Substitutions in a minibinder against a head decoration protein

The target is a head decoration protein from Alphaproteobacteria.

Target sequence: MAQRSRYTPSGRAQASRRADARGKLPVNSVAPAITGTATEGETLSLSTGTWSNTPDAYARIWKRDGVVISGATGATYVLTENDVGAVISGSVKATNLGVSAVANSNVTDEVAAAE

Starting binder sequence: SEEIEEMMKAAEEEFNENMDSIEKMMEKAKKSGSARARRIYRALMNQYFDTREHYEEQMEQLEEMQ

Backbone model:
């Protein structure tokens, strides 16, 4: 996406001041963690980890073999047949008043087929 | 400002730690040489480039705050 940075919201109204770039940077002290059984049909959970400066928002991305799984942005992810043989990982973006940082989770074992 | 410079330093330190961790995992996977290990290595390569891209975006954001 070319030229995205020129849409930076300089001069925004007061309602958007929580996204003010003056927030303190979240720093990850405990990595996000994927837990659960890596087997087709099972549900994995991705924790946010622990962050300094009290983030006001978290965003999650799930990845199959390091490639973003489109639409998978929840705290949980249900493993499908498309995941069998792949490894699952994720990342968490923590935001504090418009200042963001990203941390990566562990990588699971290969997802086993059901049964 | 001093606050922004502190945030940039913290972001750089975290980035370096993340990259070092990814590189160590990539080296371990490379030593194995199995088909499974190559799949894991590709996942780590993608994570490596995503981490760098996120860092570059983060630094751009912080620079615009100055």
């Amino acid at each position: 996406m070319a030229q995205r940075s020129r849409y930076t919201p300089s001069g925004r109204a007061q309602a958007s001041r929580r996204a003010d770039a003056r927030g303190k940077l979240p720093v990850n002290s405990v990595a996000p963690a994927i837990t659960g059984t890596a087997t087709e049909g099972e549900t994995l959970s991705l924790s946010t980890g622990t962050w300094s400066n009290t983030p006001d928002a978290y965003a999650r991305i799930w990845k199959r073999d390091g490639v973003v799984i489109s639409g998978a942005t929840g705290a949980t992810y249900v493993l499908t047949e498309n995941d069998v043989g792949a490894v699952i990982s994720g990342s968490v973006k923590a935001t504090n008043l418009g200042v963001s940082a990203v941390a990566n989770s562990n990588v699971t074992d290969e997802v086993a087929a059901a049964e | 400002s001093e606050e922004i410079e502190e945030m940039m330093k913290a972001a750089e330190e975290e980035f370096n730690e993340n990259m070092d961790s990814i590189e160590k995992m990539m080296e371990k996977a490379k030593k194995s040489g199995s088909a499974r290990a190559r799949r894991i290595y590709r996942a780590l390569m993608n994570q490596y480039f995503d981490t760098r891209e996120h860092y570059e975006e983060q630094m751009e954001q912080l620079e615009e705050m100055q």

Every structure and outcome here is a computed view of the interface, and none comes from a laboratory measurement.

The first mutant, A43G, removes a methyl group from the binder's second helix. The starting design, our running best, has no reliable placement on the target, so Ala43 has no known partners. The predicted effect of A43G on binding is negative. The mutant is not reliably placed either, but glycine tends to loosen helices, which may contribute.

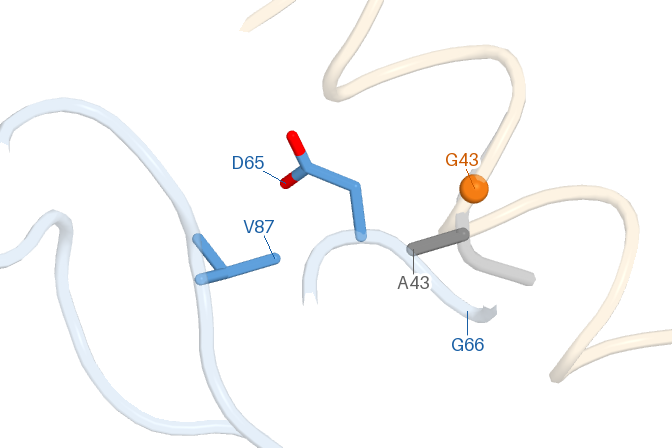
A43G beside target Asp65, Gly66 and Val87, with the old side chain gray, the new one orange and target residues blue. In every panel, a dashed line is a polar contact in that particular model; the text follows the consensus of the predictions, so the two can differ.

Q61E puts a negative charge near the end of the second helix, where Gln61 has no established contacts. Next to the running best, this variant is predicted to bind about equally well. Its placement stays uncertain, and the substitution is not kept.

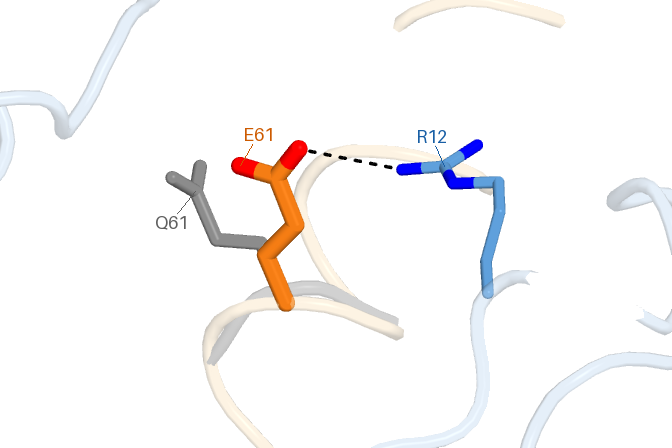
Q61E near target Arg12, with the old binder laid onto the new pose.

A43L exchanges the same unplaced Ala43 for a larger hydrophobic residue. It would seem that A43L leaves predicted affinity lower. Leucine suits helices, so helix loosening cannot explain both results here, and there are no dependable contacts to consult.

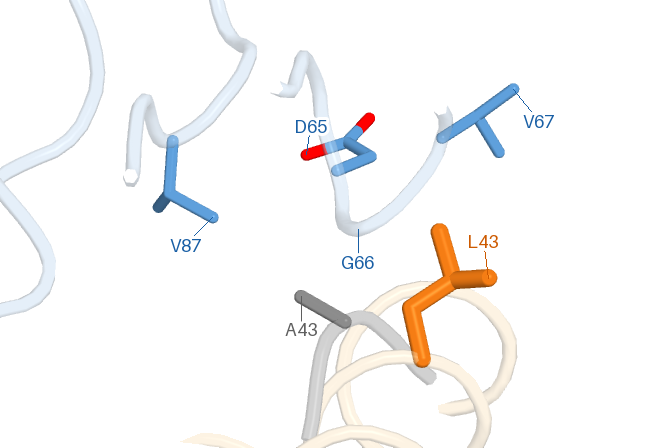
A43L with target Asp65, Gly66, Val67 and Val87.

Q47G strips the side chain from Gln47, one turn further along, whose partners are also unknown. The mutation compromises predicted affinity. No clear binding mode emerges, and the cost could lie in either the missing side chain or a more flexible backbone.

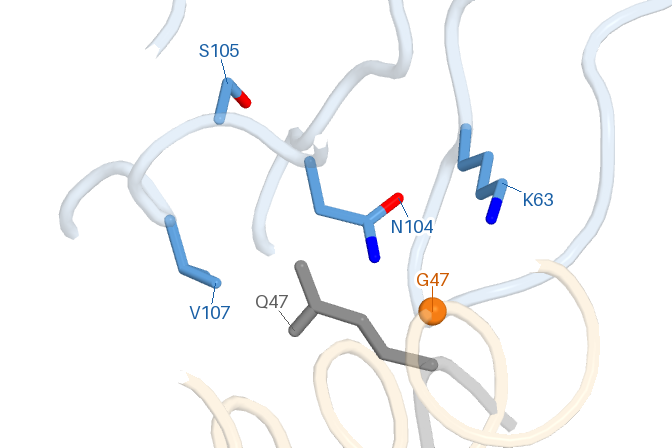
Q47G with target Lys63, Asn104, Ser105 and Val107.

R39Y trades a positive charge on the second helix for an aromatic ring, at a position with no assignable contacts. For this variant, the computed strength of binding shrinks. The complex remains too ill defined to show why.

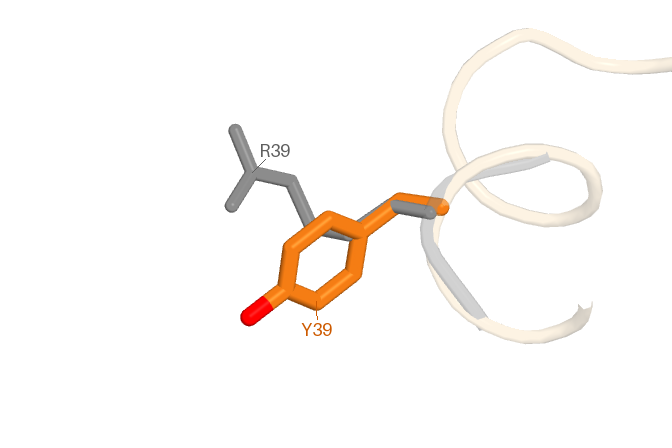
R39Y, with the old binder laid onto the new pose and no target residue close enough to draw.

H54M replaces His54, a second-helix residue with no established partners, with a flexible, nonpolar side chain. The predicted effect on binding is roughly neutral. Methionine brings no settled pose, and the starting design remains the running best.

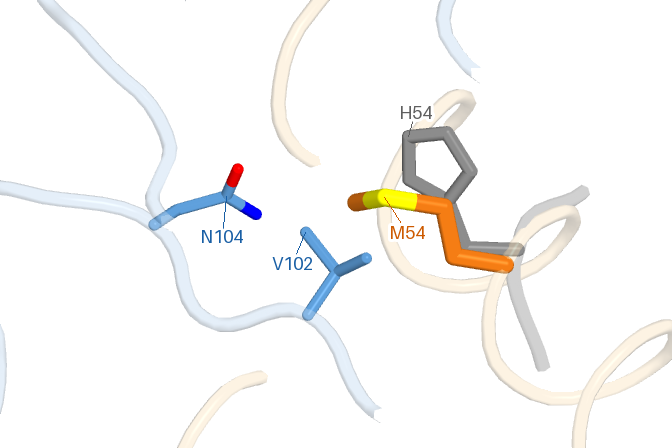
H54M with target Val102 and Asn104.

A43Y puts a bulky ring in place of Ala43, whose surroundings are still unresolved. Next to the running best, this variant is predicted to bind worse. Its position on the target is again uncertain, so a clash is only a guess.

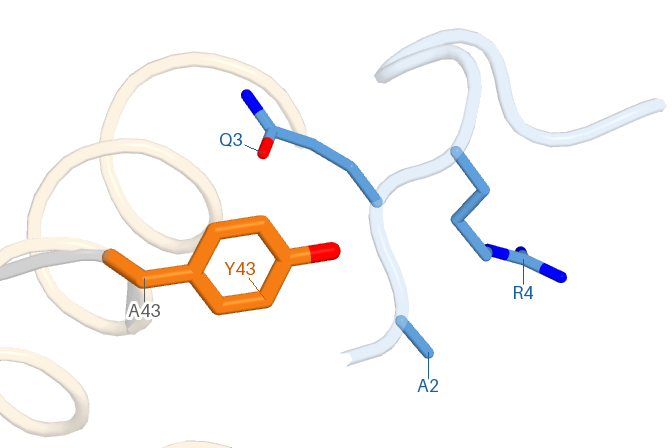
A43Y near target Ala2, Gln3 and Arg4, with the old binder laid onto the new pose.

A10L enlarges Ala10 in the binder's first helix, where no target contact can be assigned. It would seem that A10L lowers predicted affinity. The added hydrophobic surface finds no dependable partner, and the cause of the loss is unclear.

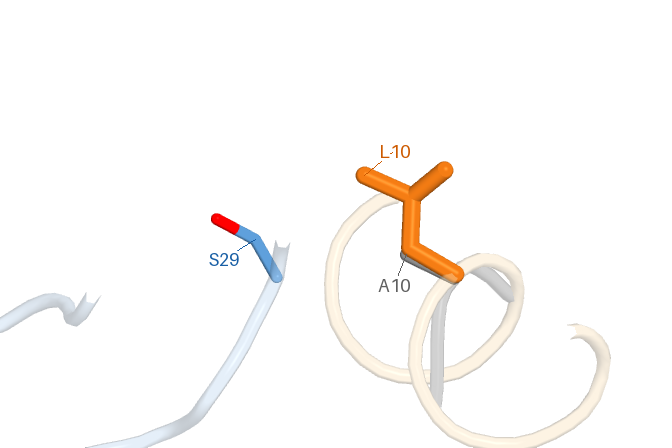
A10L near target Ser29, with the old binder laid onto the new pose.

L44D swaps hydrophobic Leu44, on the second helix and without known target partners, for a short acid. The mutation compromises modelled affinity. The pose is still unreliable, though aspartate is a poor helix former and might unsettle the binder itself.

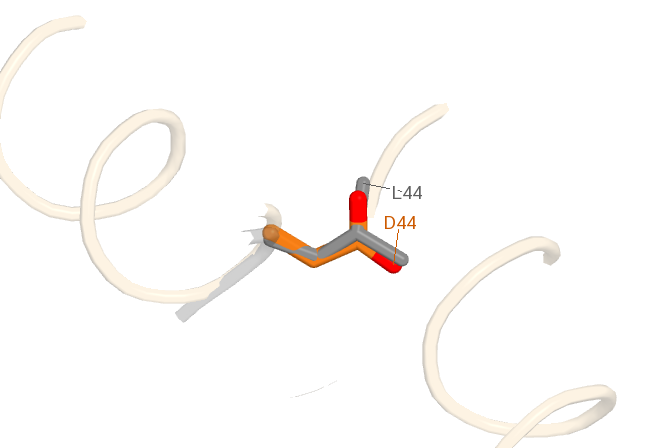
L44D, with the old binder laid onto the new pose and no target residue within drawing range.

R39Q makes Arg39, whose contacts remain unknown, neutral but still polar. For this variant, predicted binding weakens. No trustworthy pose appears, but tyrosine and glutamine both remove the charge, suggesting that it or arginine's long reach matters.

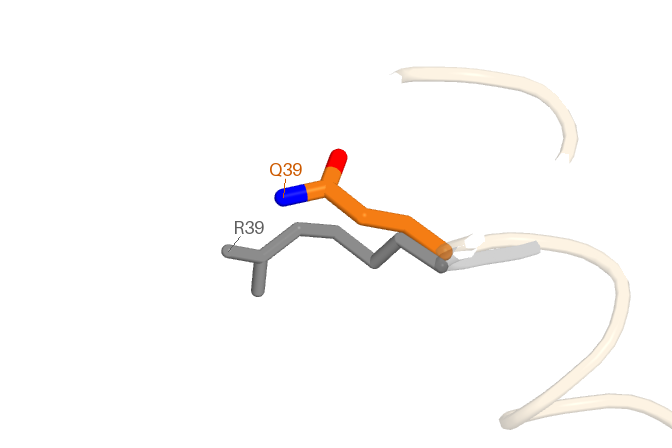
R39Q, with the old binder laid onto the new pose and no target residue near enough to show.

A43Q offers a polar amide in place of Ala43, still without defined partners. The computed effect on binding is negative, and the placement stays doubtful. Smaller, greasier, aromatic and polar replacements all fall short, so alanine's combination of compactness and helix preference may be what suits this position.

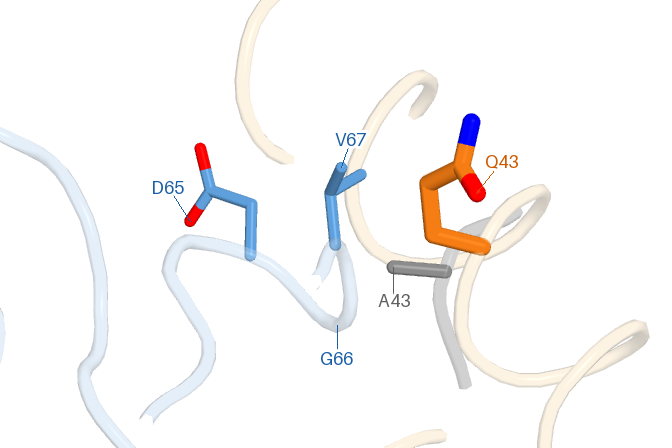
A43Q near target Asp65, Gly66 and Val67, with the old binder laid onto the new pose.

H54Y gives His54, which has no defined contacts, a larger ring bearing a hydroxyl. Next to the running best, this variant is predicted to bind far better. The binder now has a credible pose, with Tyr54 hydrogen bonding to the backbone of target Ser100 and Ala101 and resting against Ala101 and Val102. Tyrosine probably suits this strand because it can cover small hydrophobic side chains while reaching polar backbone groups. Methionine lacks both ring and hydroxyl, and histidine is shorter. H54Y is carried forward.

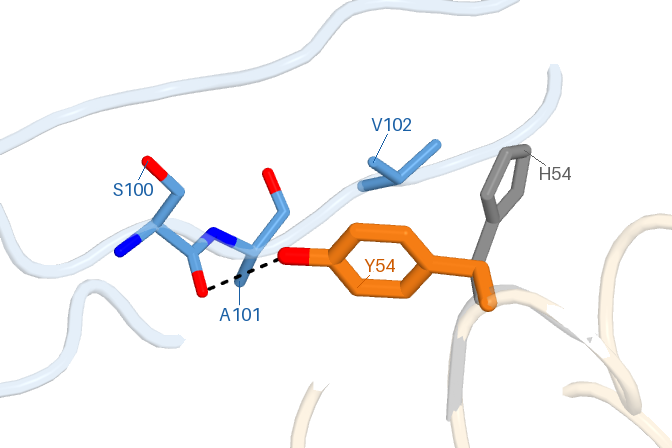
H54Y with target Ser100, Ala101 and Val102, the old binder laid onto the new pose.

N18Q lengthens a first-helix amide by one carbon. In the running best, Asn18 only grazes target Val102. It would seem that N18Q leaves predicted affinity higher. Gln18 hydrogen bonds to the backbone of Val102 and to Asn104, along the strand that Tyr54 engages. Since the amide is unchanged, extra reach is the likely cause. The running best becomes H54Y + N18Q.

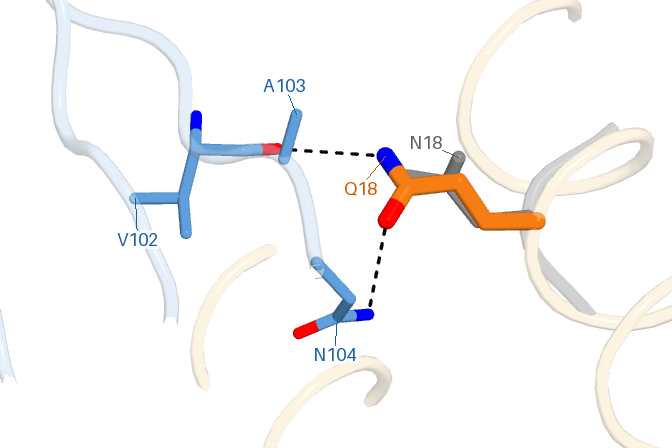
N18Q with target Val102, Ala103 and Asn104.

R36Y replaces Arg36, which lies early in the second helix and rests against target Glu110. The mutation leaves predicted affinity about where it is. Tyr36 hydrogen bonds to target Asp109 and packs against both Asp109 and Glu110. Elsewhere, binder Ile40 gains contact with target Val87 and Val107, and binder Arg42 forms a salt bridge with target Asp65. These gains may merely offset the loss of a positive charge beside an acidic loop, so new contacts alone do not ensure a better design. Arg36 stays.

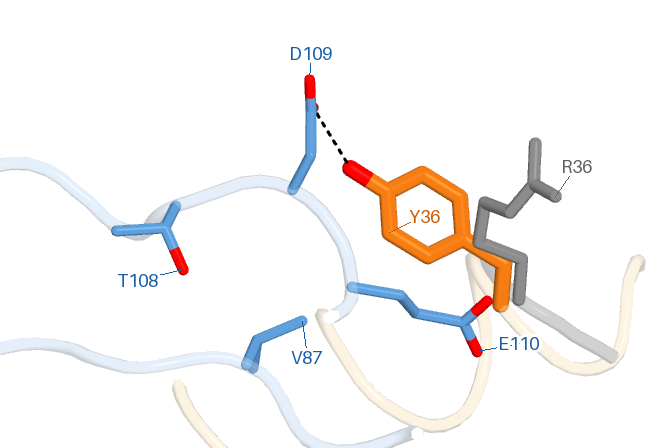
R36Y with target Val87, Thr108, Asp109 and Glu110.

N46H changes Asn46 of the second helix, which hydrogen bonds to the backbone of target Asp65 and lies against Gly66. For this variant, the predicted strength of binding grows. His46 gives up the hydrogen bond but covers both Gly66 and Val67. Glycine leaves room for a flat ring, and broader packing on this loop plausibly outweighs one exposed hydrogen bond. The running best becomes H54Y + N18Q + N46H.

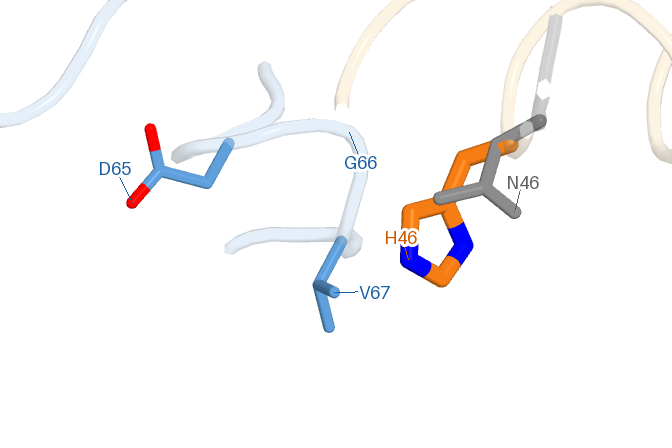
N46H with target Asp65, Gly66 and Val67.

Q47M substitutes a nonpolar chain of similar length for Gln47, which in the running best packs against target Asn104. The predicted effect on binding is positive. Met47 has the same partner, so the contacts do not explain the gain. Methionine may be easier to bury than an amide making no hydrogen bond to the target. A need for packing would also fit the loss with glycine, although that comes from a design without a settled pose. Q47M is kept.

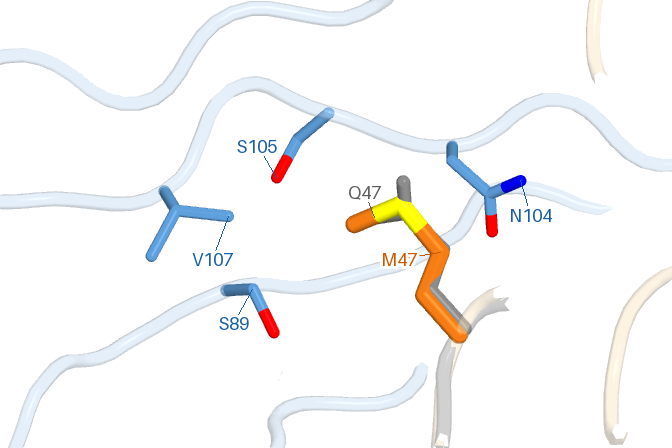
Q47M with target Ser89, Asn104, Ser105 and Val107.

The best design overall is H54Y + N18Q + N46H + Q47M. It has a confidently modelled interface and is predicted to bind far better than the starting design.

Final binder sequence: SEEIEEMMKAAEEEFNEQMDSIEKMMEKAKKSGSARARRIYRALMHMYFDTREYYEEQMEQLEEMQ

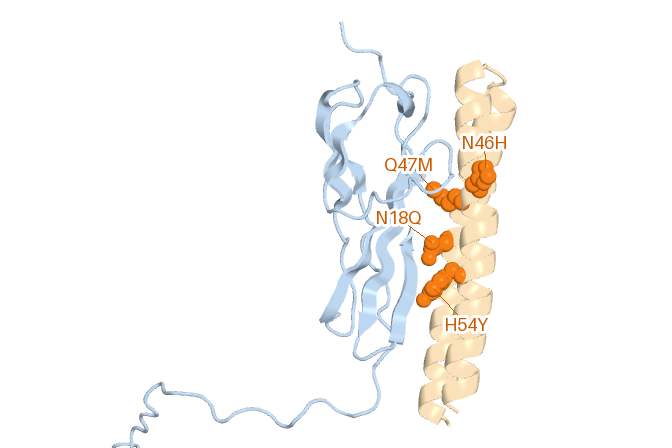
The whole final complex, with the target pale blue, the binder pale orange and side chains that differ from the start as orange spheres.

The predictions favor a binder that follows the target strand from Val99 to Asn104, combining hydrogen bonds with packing. Tyrosine at binder position 54 brings the largest gain, and in the final complex it bonds to the Ser100 backbone while covering Ala101 and Val102. Position 18 does better with the reach of glutamine, which engages the Val102 backbone and Asn104. Binder Gln58 and Thr51 add hydrogen bonds to the Ser100 backbone and Asn104, respectively, and position 47 favors methionine against Asn104.

The target's charged residues are met by opposite charges. Binder Arg39 forms salt bridges with Asp65 and Glu110, bonds to the Gly85 backbone and lies along Ala86 and Val87. Binder Arg36 pairs with Asp109, though tyrosine does about as well there, and binder Asp50 pairs with Lys63. The target's Asp65 to Val67 loop suits a compact alanine at binder position 43 and a histidine ring at 46. Hydrophobic binder residues, untested by substitution, complete the interface: Ile4 on Arg22, Met7 on Lys24 and Leu25, and Met65 on Arg22 and Val99.

The predictions argue against replacing Arg39 or Ala43, and against glycine at 47, aspartate at 44 or leucine at 10. Those losses all arise before the binder has a reliable pose, so they are cautions whose structural causes remain uncertain.